Minibinder mutations against a Telmatocola sphagniphila PDZ domain-containing protein

Target sequence: MKPGKNFDKPDLYDLSGLYIRTNSGCVLAQAIDKDSVADKAGMKEGDILTRLDGQDIAKIELFDVRKRLCEDGTRVKLRVKQAEKELEFTLDLKSFETKK

Starting binder sequence: SARRAFYRFLNLMDEVAYFYESPLEKIRLYMYYYRIEVAKVKKEPNPELRQKILNDMEKVLNDYMLEAQ

Predicted complex (target, then binder):
């Protein structure tokens, strides 16, 4: 019984609550978990991610964007286009264990 | 869990879209992974969460299927 590497990391993804995908060359927030870090910051479904830590997301591979959003214990800055406005969000990516 | 299945589904859809060029092969793989991950989501006991994720997965599948055609 050997769980795959991905099974050991779902809790990290759950803590962020942000579900991204590509769409027509953009990276968008397909869904956001209620009461997650992303939800509490004010991110909305449909947000188009434009910058990651000050870098243009169009110049970053999606795999690397996904990996960055899973880095426990770090603080990530996202700039998004939300309803024709540009907003900036800071997400504290912390594991569940920080509350013990 | 249903959330893990949804996250995995999104990753798999993007991986197939990135690594495969044939429209027919992409469509077959999209349907293959969709069926697998939907079966996991259907086991979610919370009906509101279950239905929300199922709706999102169907919308995503349709988007990828249209782009592949």
């Amino acid at each position: 019984m050997k769980p795959g590497k991905n099974f050991d990391k779902p809790d990290l993804y759950d803590l962020s609550g942000l579900y991204i995908r590509t769409n027509s060359g953009c990276v968008l927030a397909q869904a956001i978990d209620k009461d997650s870090v992303a939800d509490k910051a004010g991110m909305k479904e449909g947000d188009i991610l434009t910058r990651l830590d000050g870098q243009d997301i169009a110049k970053i591979e999606l795999f690397d964007v996904r990996k960055r959003l899973c880095e426990d214990g770090t603080r990530v800055k996202l700039r998004v286009k939300q309803a024709e406005k540009e907003l900036e969000f800071t997400l504290d990516l912390k594991s569940f264990e920080t509350k013990k | 869990s249903a959330r893990r299945a949804f996250y995995r589904f999104l990753n798999l859809m993007d991986e197939v879209a990135y690594f495969y060029e044939s429209p027919l092969e992409k469509i077959r793989l999209y349907m293959y992974y969709y069926r697998i991950e939907v079966a996991k989501v259907k086991k979610e006991p919370n009906p509101e969460l279950r239905q929300k994720i199922l709706n999102d997965m169907e919308k995503v599948l349709n988007d990828y299927m249209l782009e592949a055609q």

Every structure and every effect on binding described here is predicted by computation rather than measured.

1. Y7I/L10I changes the binder's first helix, where Tyr7 rests on target Tyr13 and Tyr19, and Leu10 on target Tyr19 and Gln30. The mutant underperforms the starting design in silico by a wide margin. No reliable complex emerges. Beta-branched isoleucines may fit this aromatic patch poorly, though neither mutation is tested alone.

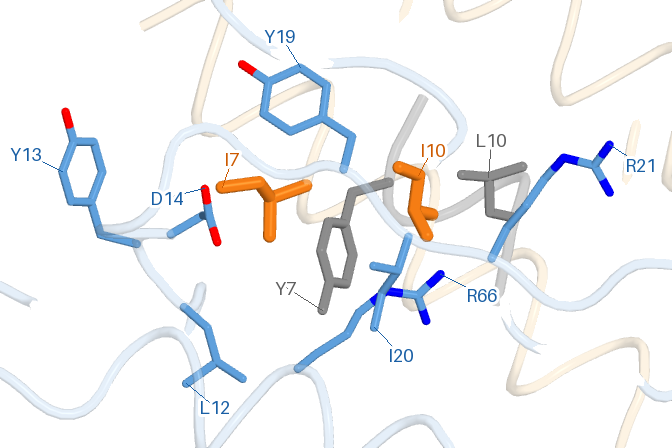
Y7I/L10I near target Tyr13 and Tyr19, with old side chains in gray, new ones in orange and target residues in blue. Throughout, dashed lines are the polar contacts of just the one model drawn; some don't hold up in repeat predictions, and the text doesn't count them.

2. D14F replaces a first-helix aspartate that forms a salt bridge with target Arg66, hydrogen-bonds to Thr22 and touches Leu62. In silico it underperforms badly, and the starting design remains the current lead. The mutant cannot be placed with confidence, probably because a bulky nonpolar ring can supply neither polar interaction.

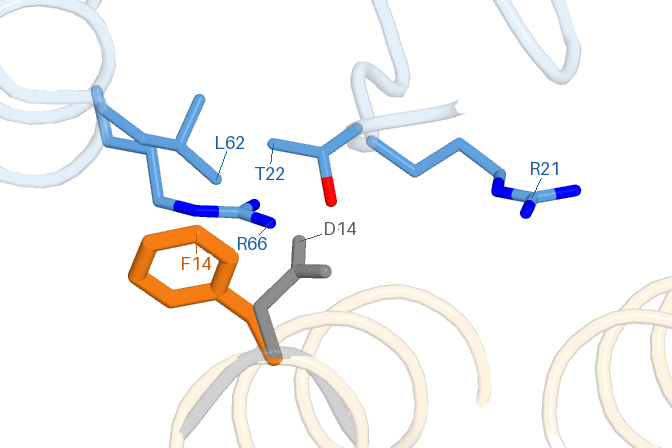
D14F laid onto the earlier pose, among target Arg21, Thr22, Leu62 and Arg66.

3. R4E/Y64R alters binder Arg4, which pairs with target Asp11, and third-helix Tyr64, which lies against target Arg21. The pair greatly underperforms the current lead. Its binding position is uncertain. Each mutation puts a like charge beside the old partner, so repulsion at either site is plausible.

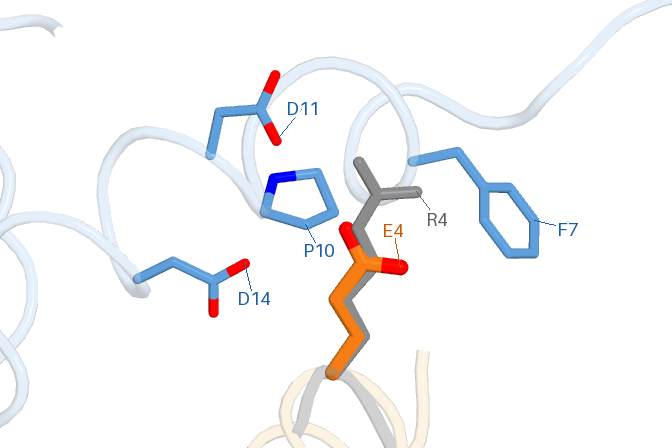
R4E superimposed on the earlier pose, near target Pro10 and Asp11.

4. N11K/D63M replaces binder Asn11, which touches target Arg66, and third-helix Asp63, which forms a salt bridge with target Arg21. This mutant underperforms severely. No dependable pose is found. Lysine may repel Arg66, and methionine cannot balance the charge on Arg21.

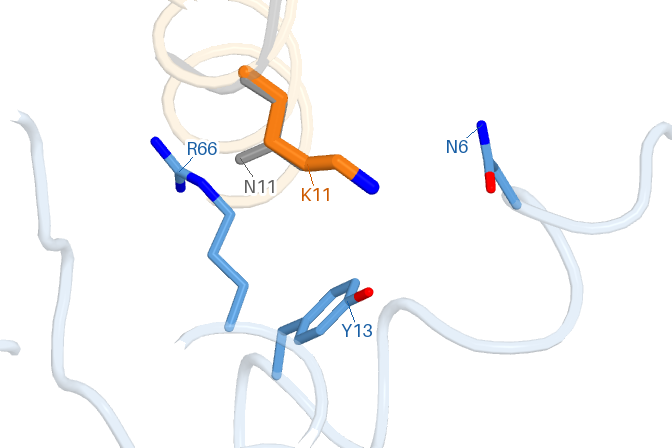
N11K laid onto the earlier pose, beside target Asn6, Tyr13 and Arg66.

5. R8F/N11W changes first-helix Arg8, which has no stable target contact, and Asn11, the neighbour of target Arg66. It outperforms the starting design in silico and becomes the current lead. Phe8 meets target Pro10, while Trp11 spreads across target Asn6, Leu12, Phe63 and Arg66. Binder Val60 also gains contact with target Arg21. Burying more surface probably helps, but the two rings' contributions cannot be separated.

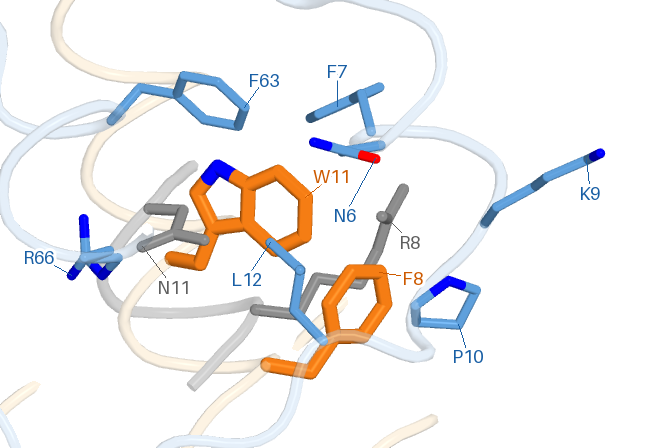
R8F/N11W with target Asn6, Pro10, Leu12, Phe63 and Arg66.

6. W11Y/K59Q replaces that tryptophan, lying across target Asn6, Leu12, Phe63 and Arg66, and third-helix Lys59, which only grazes target Gln30. The mutant outperforms the current lead by a large margin, and both mutations carry forward. Tyr11 sits against target Phe7 and Arg66, and Gln59 hydrogen-bonds to Gln30. The gain could reflect a better-fitting ring, the new hydrogen bond or both.

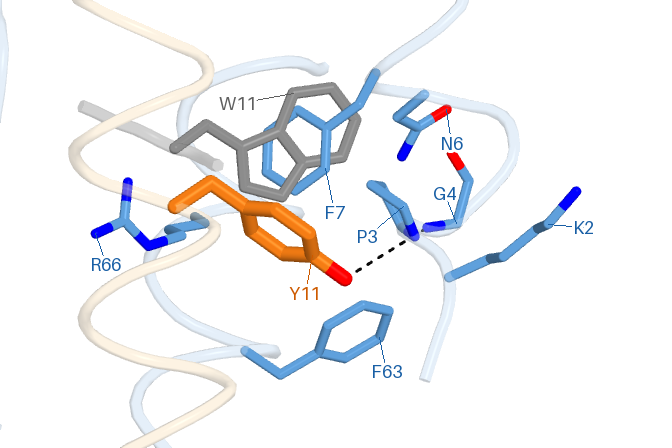
W11Y among target Asn6, Phe7, Phe63 and Arg66.

7. K52E/D63E acts on the third helix, where Lys52 forms a salt bridge with target Glu45 and Asp63 with target Arg21. In silico, the result underperforms heavily. The complex is no longer confidently modelled. Glu52 probably repels Glu45, while Glu63 keeps its charge but may be too long for the original geometry.

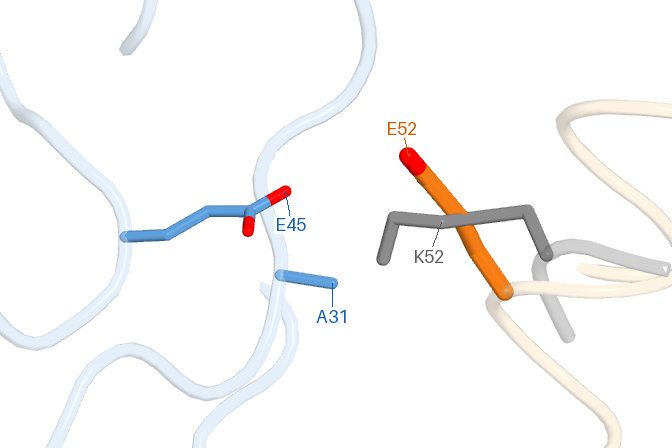
K52E beside target Ala31 and Glu45.

8. D14V/K52R changes binder Asp14, which touches target Arg21 and Leu62, hydrogen-bonds to Thr22's side chain and backbone, and pairs with Arg66. It also replaces Lys52, the partner of target Glu45. The mutant greatly underperforms the current lead. No convincing pose appears. Since arginine keeps the positive charge, losing Asp14's polar network is the likelier cause.

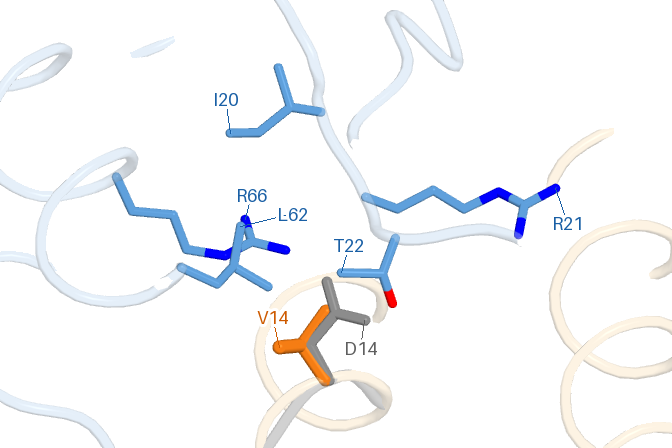
D14V superimposed on the earlier pose, with target Arg21, Thr22, Leu62 and Arg66.

9. R3N/Y20I replaces first-helix Arg3, salt-bridged to target Asp33, and the binder's loop residue Tyr20, which has no consistent contact here. This combination underperforms sharply. Its placement on the target is unresolved. Losing the charge pair is a reasonable explanation, although an effect on the loop remains possible.

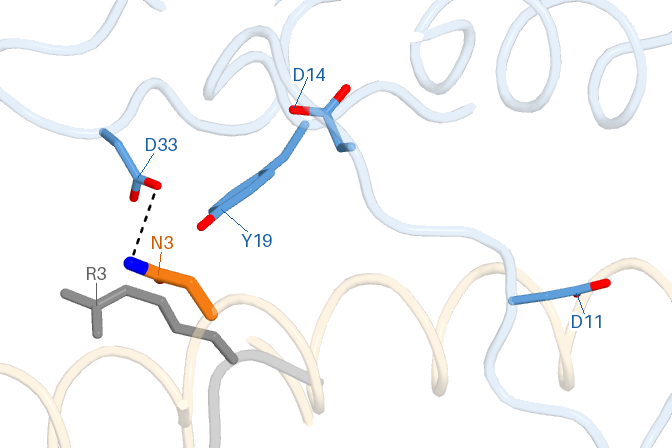
R3N near target Tyr19 and Asp33.

10. L10M exchanges the binder leucine that nestles against target Tyr19, Arg21 and Gln30 and hydrogen-bonds through its backbone to Arg66. By a large margin, it underperforms the current lead in silico. Methionine keeps all these contacts, so they do not explain the loss. Its greater flexibility or different shape may matter.

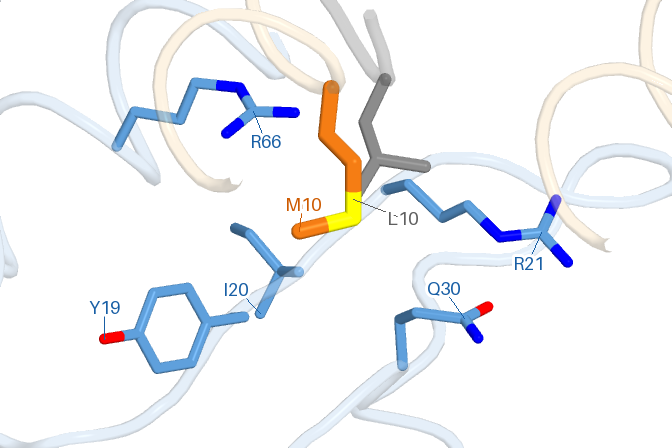
L10M among target Tyr19, Arg21, Gln30 and Arg66.

11. D14V/Y18K changes binder Asp14, bonded to target Thr22 and Arg66, and first-helix Tyr18, which just brushes target Glu61. The mutant underperforms severely. It has no trustworthy pose. Lysine could in principle pair with Glu61, but any such benefit apparently fails to offset the missing aspartate.

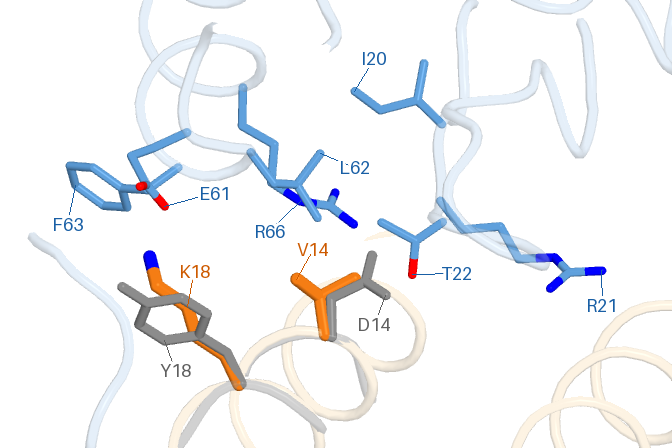
D14V/Y18K laid onto the earlier pose, near target Thr22, Glu61, Leu62 and Arg66.

12. Y64K replaces the third-helix tyrosine that leans on target Arg21 and hydrogen-bonds to Thr22's backbone and side chain. In silico it outperforms the current lead and takes its place. Lys64 keeps a hydrogen bond to Thr22, and binder Asp56 gains one to target Gln30. Position 64 itself loses contacts, so the reason is unclear. Removing the ring may let the helix settle more favorably.

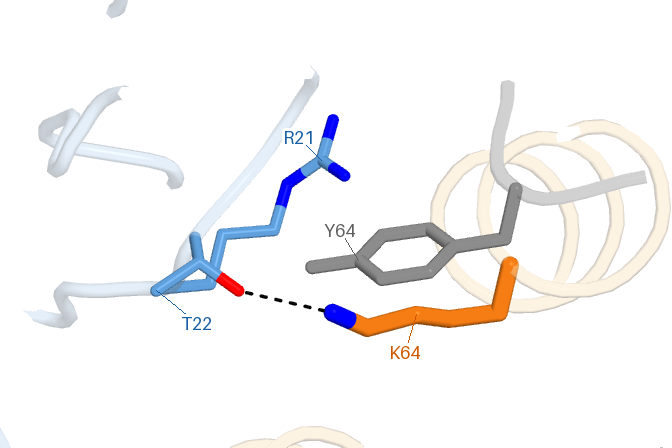
Y64K beside target Arg21 and Thr22.

13. D14V/K64Y replaces binder Asp14, the partner of target Thr22 and Arg66, and reverts Lys64, also bonded to Thr22. The mutant underperforms the current lead by a wide margin. No reliable complex is predicted. The reversion undoes the gain of mutant 12, but the tyrosine previously allowed a well-defined pose, which points to Val14 as the main problem.

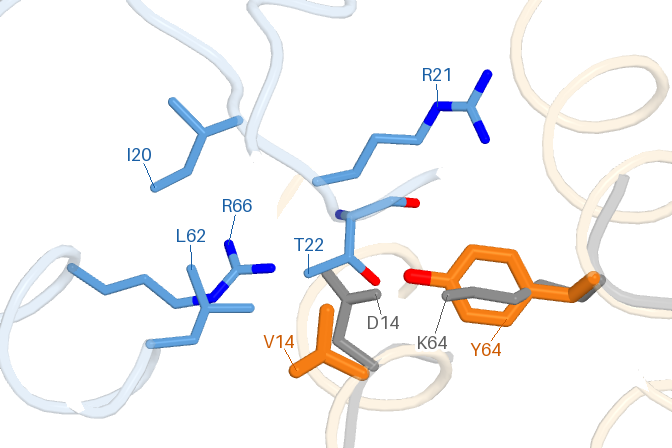
D14V/K64Y superimposed on the earlier pose, with target Arg21, Thr22, Leu62 and Arg66.

14. D63A/K64I changes adjacent binder residues: Asp63 pairs with target Arg21, and Lys64 hydrogen-bonds to target Thr22. Together these mutations underperform badly in silico. The binder finds no clear position, probably because neither nonpolar side chain can satisfy these polar strand residues.

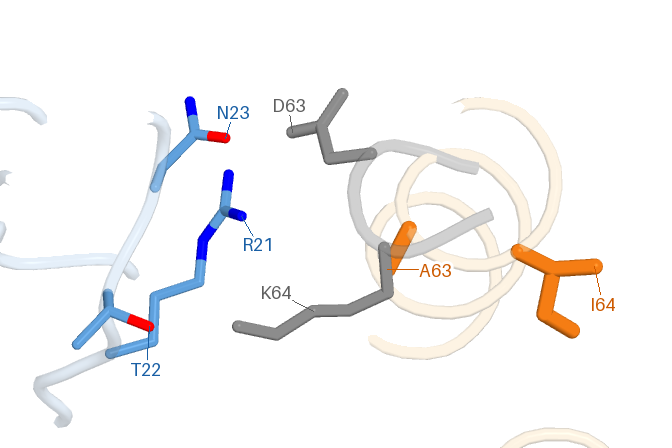
D63A/K64I laid onto the earlier pose, beside target Arg21, Thr22 and Asn23.

15. R3A/F6Y alters binder Arg3, paired with target Asp33, and Phe6, which lies on target Tyr19 and Ala31. Against the current lead, it underperforms heavily. The modelled arrangement is unreliable. Alanine cannot form the salt bridge, and tyrosine's hydroxyl may be costly to bury in a largely nonpolar contact.

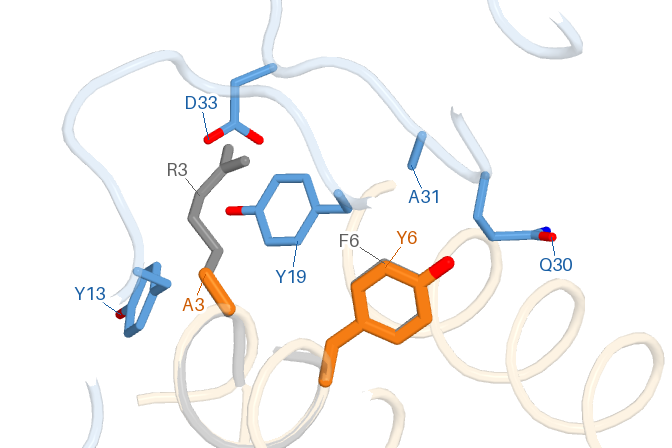
R3A/F6Y superimposed on the earlier pose, near target Tyr19, Ala31 and Asp33.

16. L12F/Y20S replaces binder Leu12, which touches target Phe7, and Tyr20, now resting on target Pro3. The mutant performs about level with the current lead in silico and is not carried forward. Phe12 still meets Phe7, while Ser20 makes no lasting contact. Both sites may be tolerant, or opposing effects may cancel.

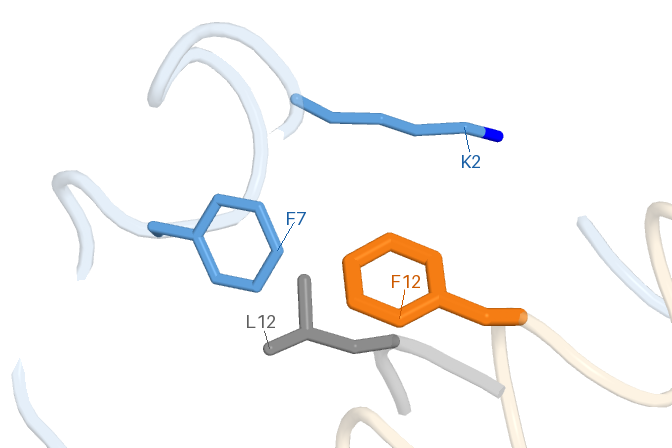
L12F with target Lys2 and Phe7.

17. Y7G/K64Y changes binder Tyr7, seated on target Tyr13 and Tyr19, and Lys64, bonded to target Thr22. It greatly underperforms the current lead. Gly7 only skims target Leu12, Tyr13 and Tyr19, while Tyr64 recovers its earlier contacts. Binder Tyr11 loses target Phe63, and Asp56 loses its bond to target Gln30. Beyond the cost of the reversion, glycine probably leaves a gap and destabilizes the helix.

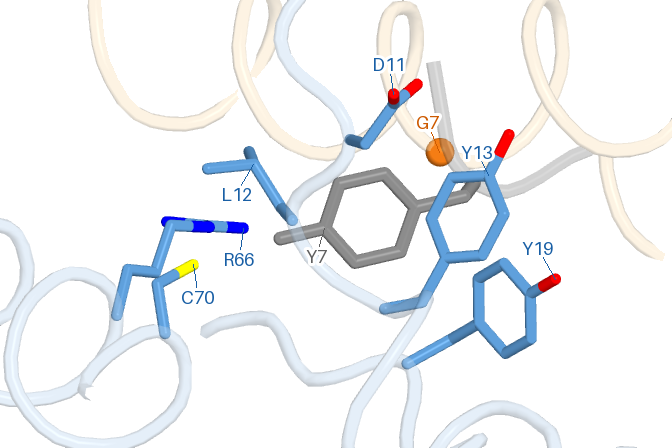
Y7G near target Leu12, Tyr13 and Tyr19.

The best design overall is mutant 12, which carries R8F/N11Y/K59Q/Y64K. It far outperforms the start in silico, and its interface is confidently predicted.

Final binder sequence: SARRAFYFFLYLMDEVAYFYESPLEKIRLYMYYYRIEVAKVKKEPNPELRQKILNDMEQVLNDKMLEAQ

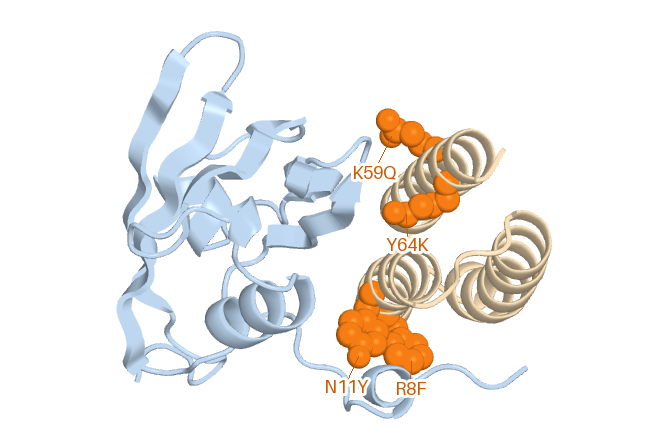
The whole final complex, with the target pale blue, the binder pale orange and side chains that differ from the start as orange spheres.

The predictions favor a first helix that combines nonpolar packing with a polar anchor. Binder Phe6, Tyr7 and Leu10 cover the patch around target Tyr19, and even methionine is a poor substitute at position 10. Binder Asp14 links target Thr22 and Arg66, and every mutant with a nonpolar residue there fares much worse. An aromatic residue at position 11 features in two improvements, though never alone. The final Tyr11 touches target Asn6, Phe63 and Arg66 and hydrogen-bonds to Asn6's backbone.

Around this core, the predictions favor complementary charges: binder Arg3 opposite target Asp33, Lys52 opposite Glu45, and Asp63 opposite Arg21, although the evidence comes from paired mutations. Polar third-helix side chains complete the interface, with Asp56 and Gln59 bonding to target Gln30, and lysine preferred over tyrosine at position 64 beside target Thr22. The results argue against placing like charges face to face, swapping these polar contacts for nonpolar ones, or stripping the ring from binder position 7.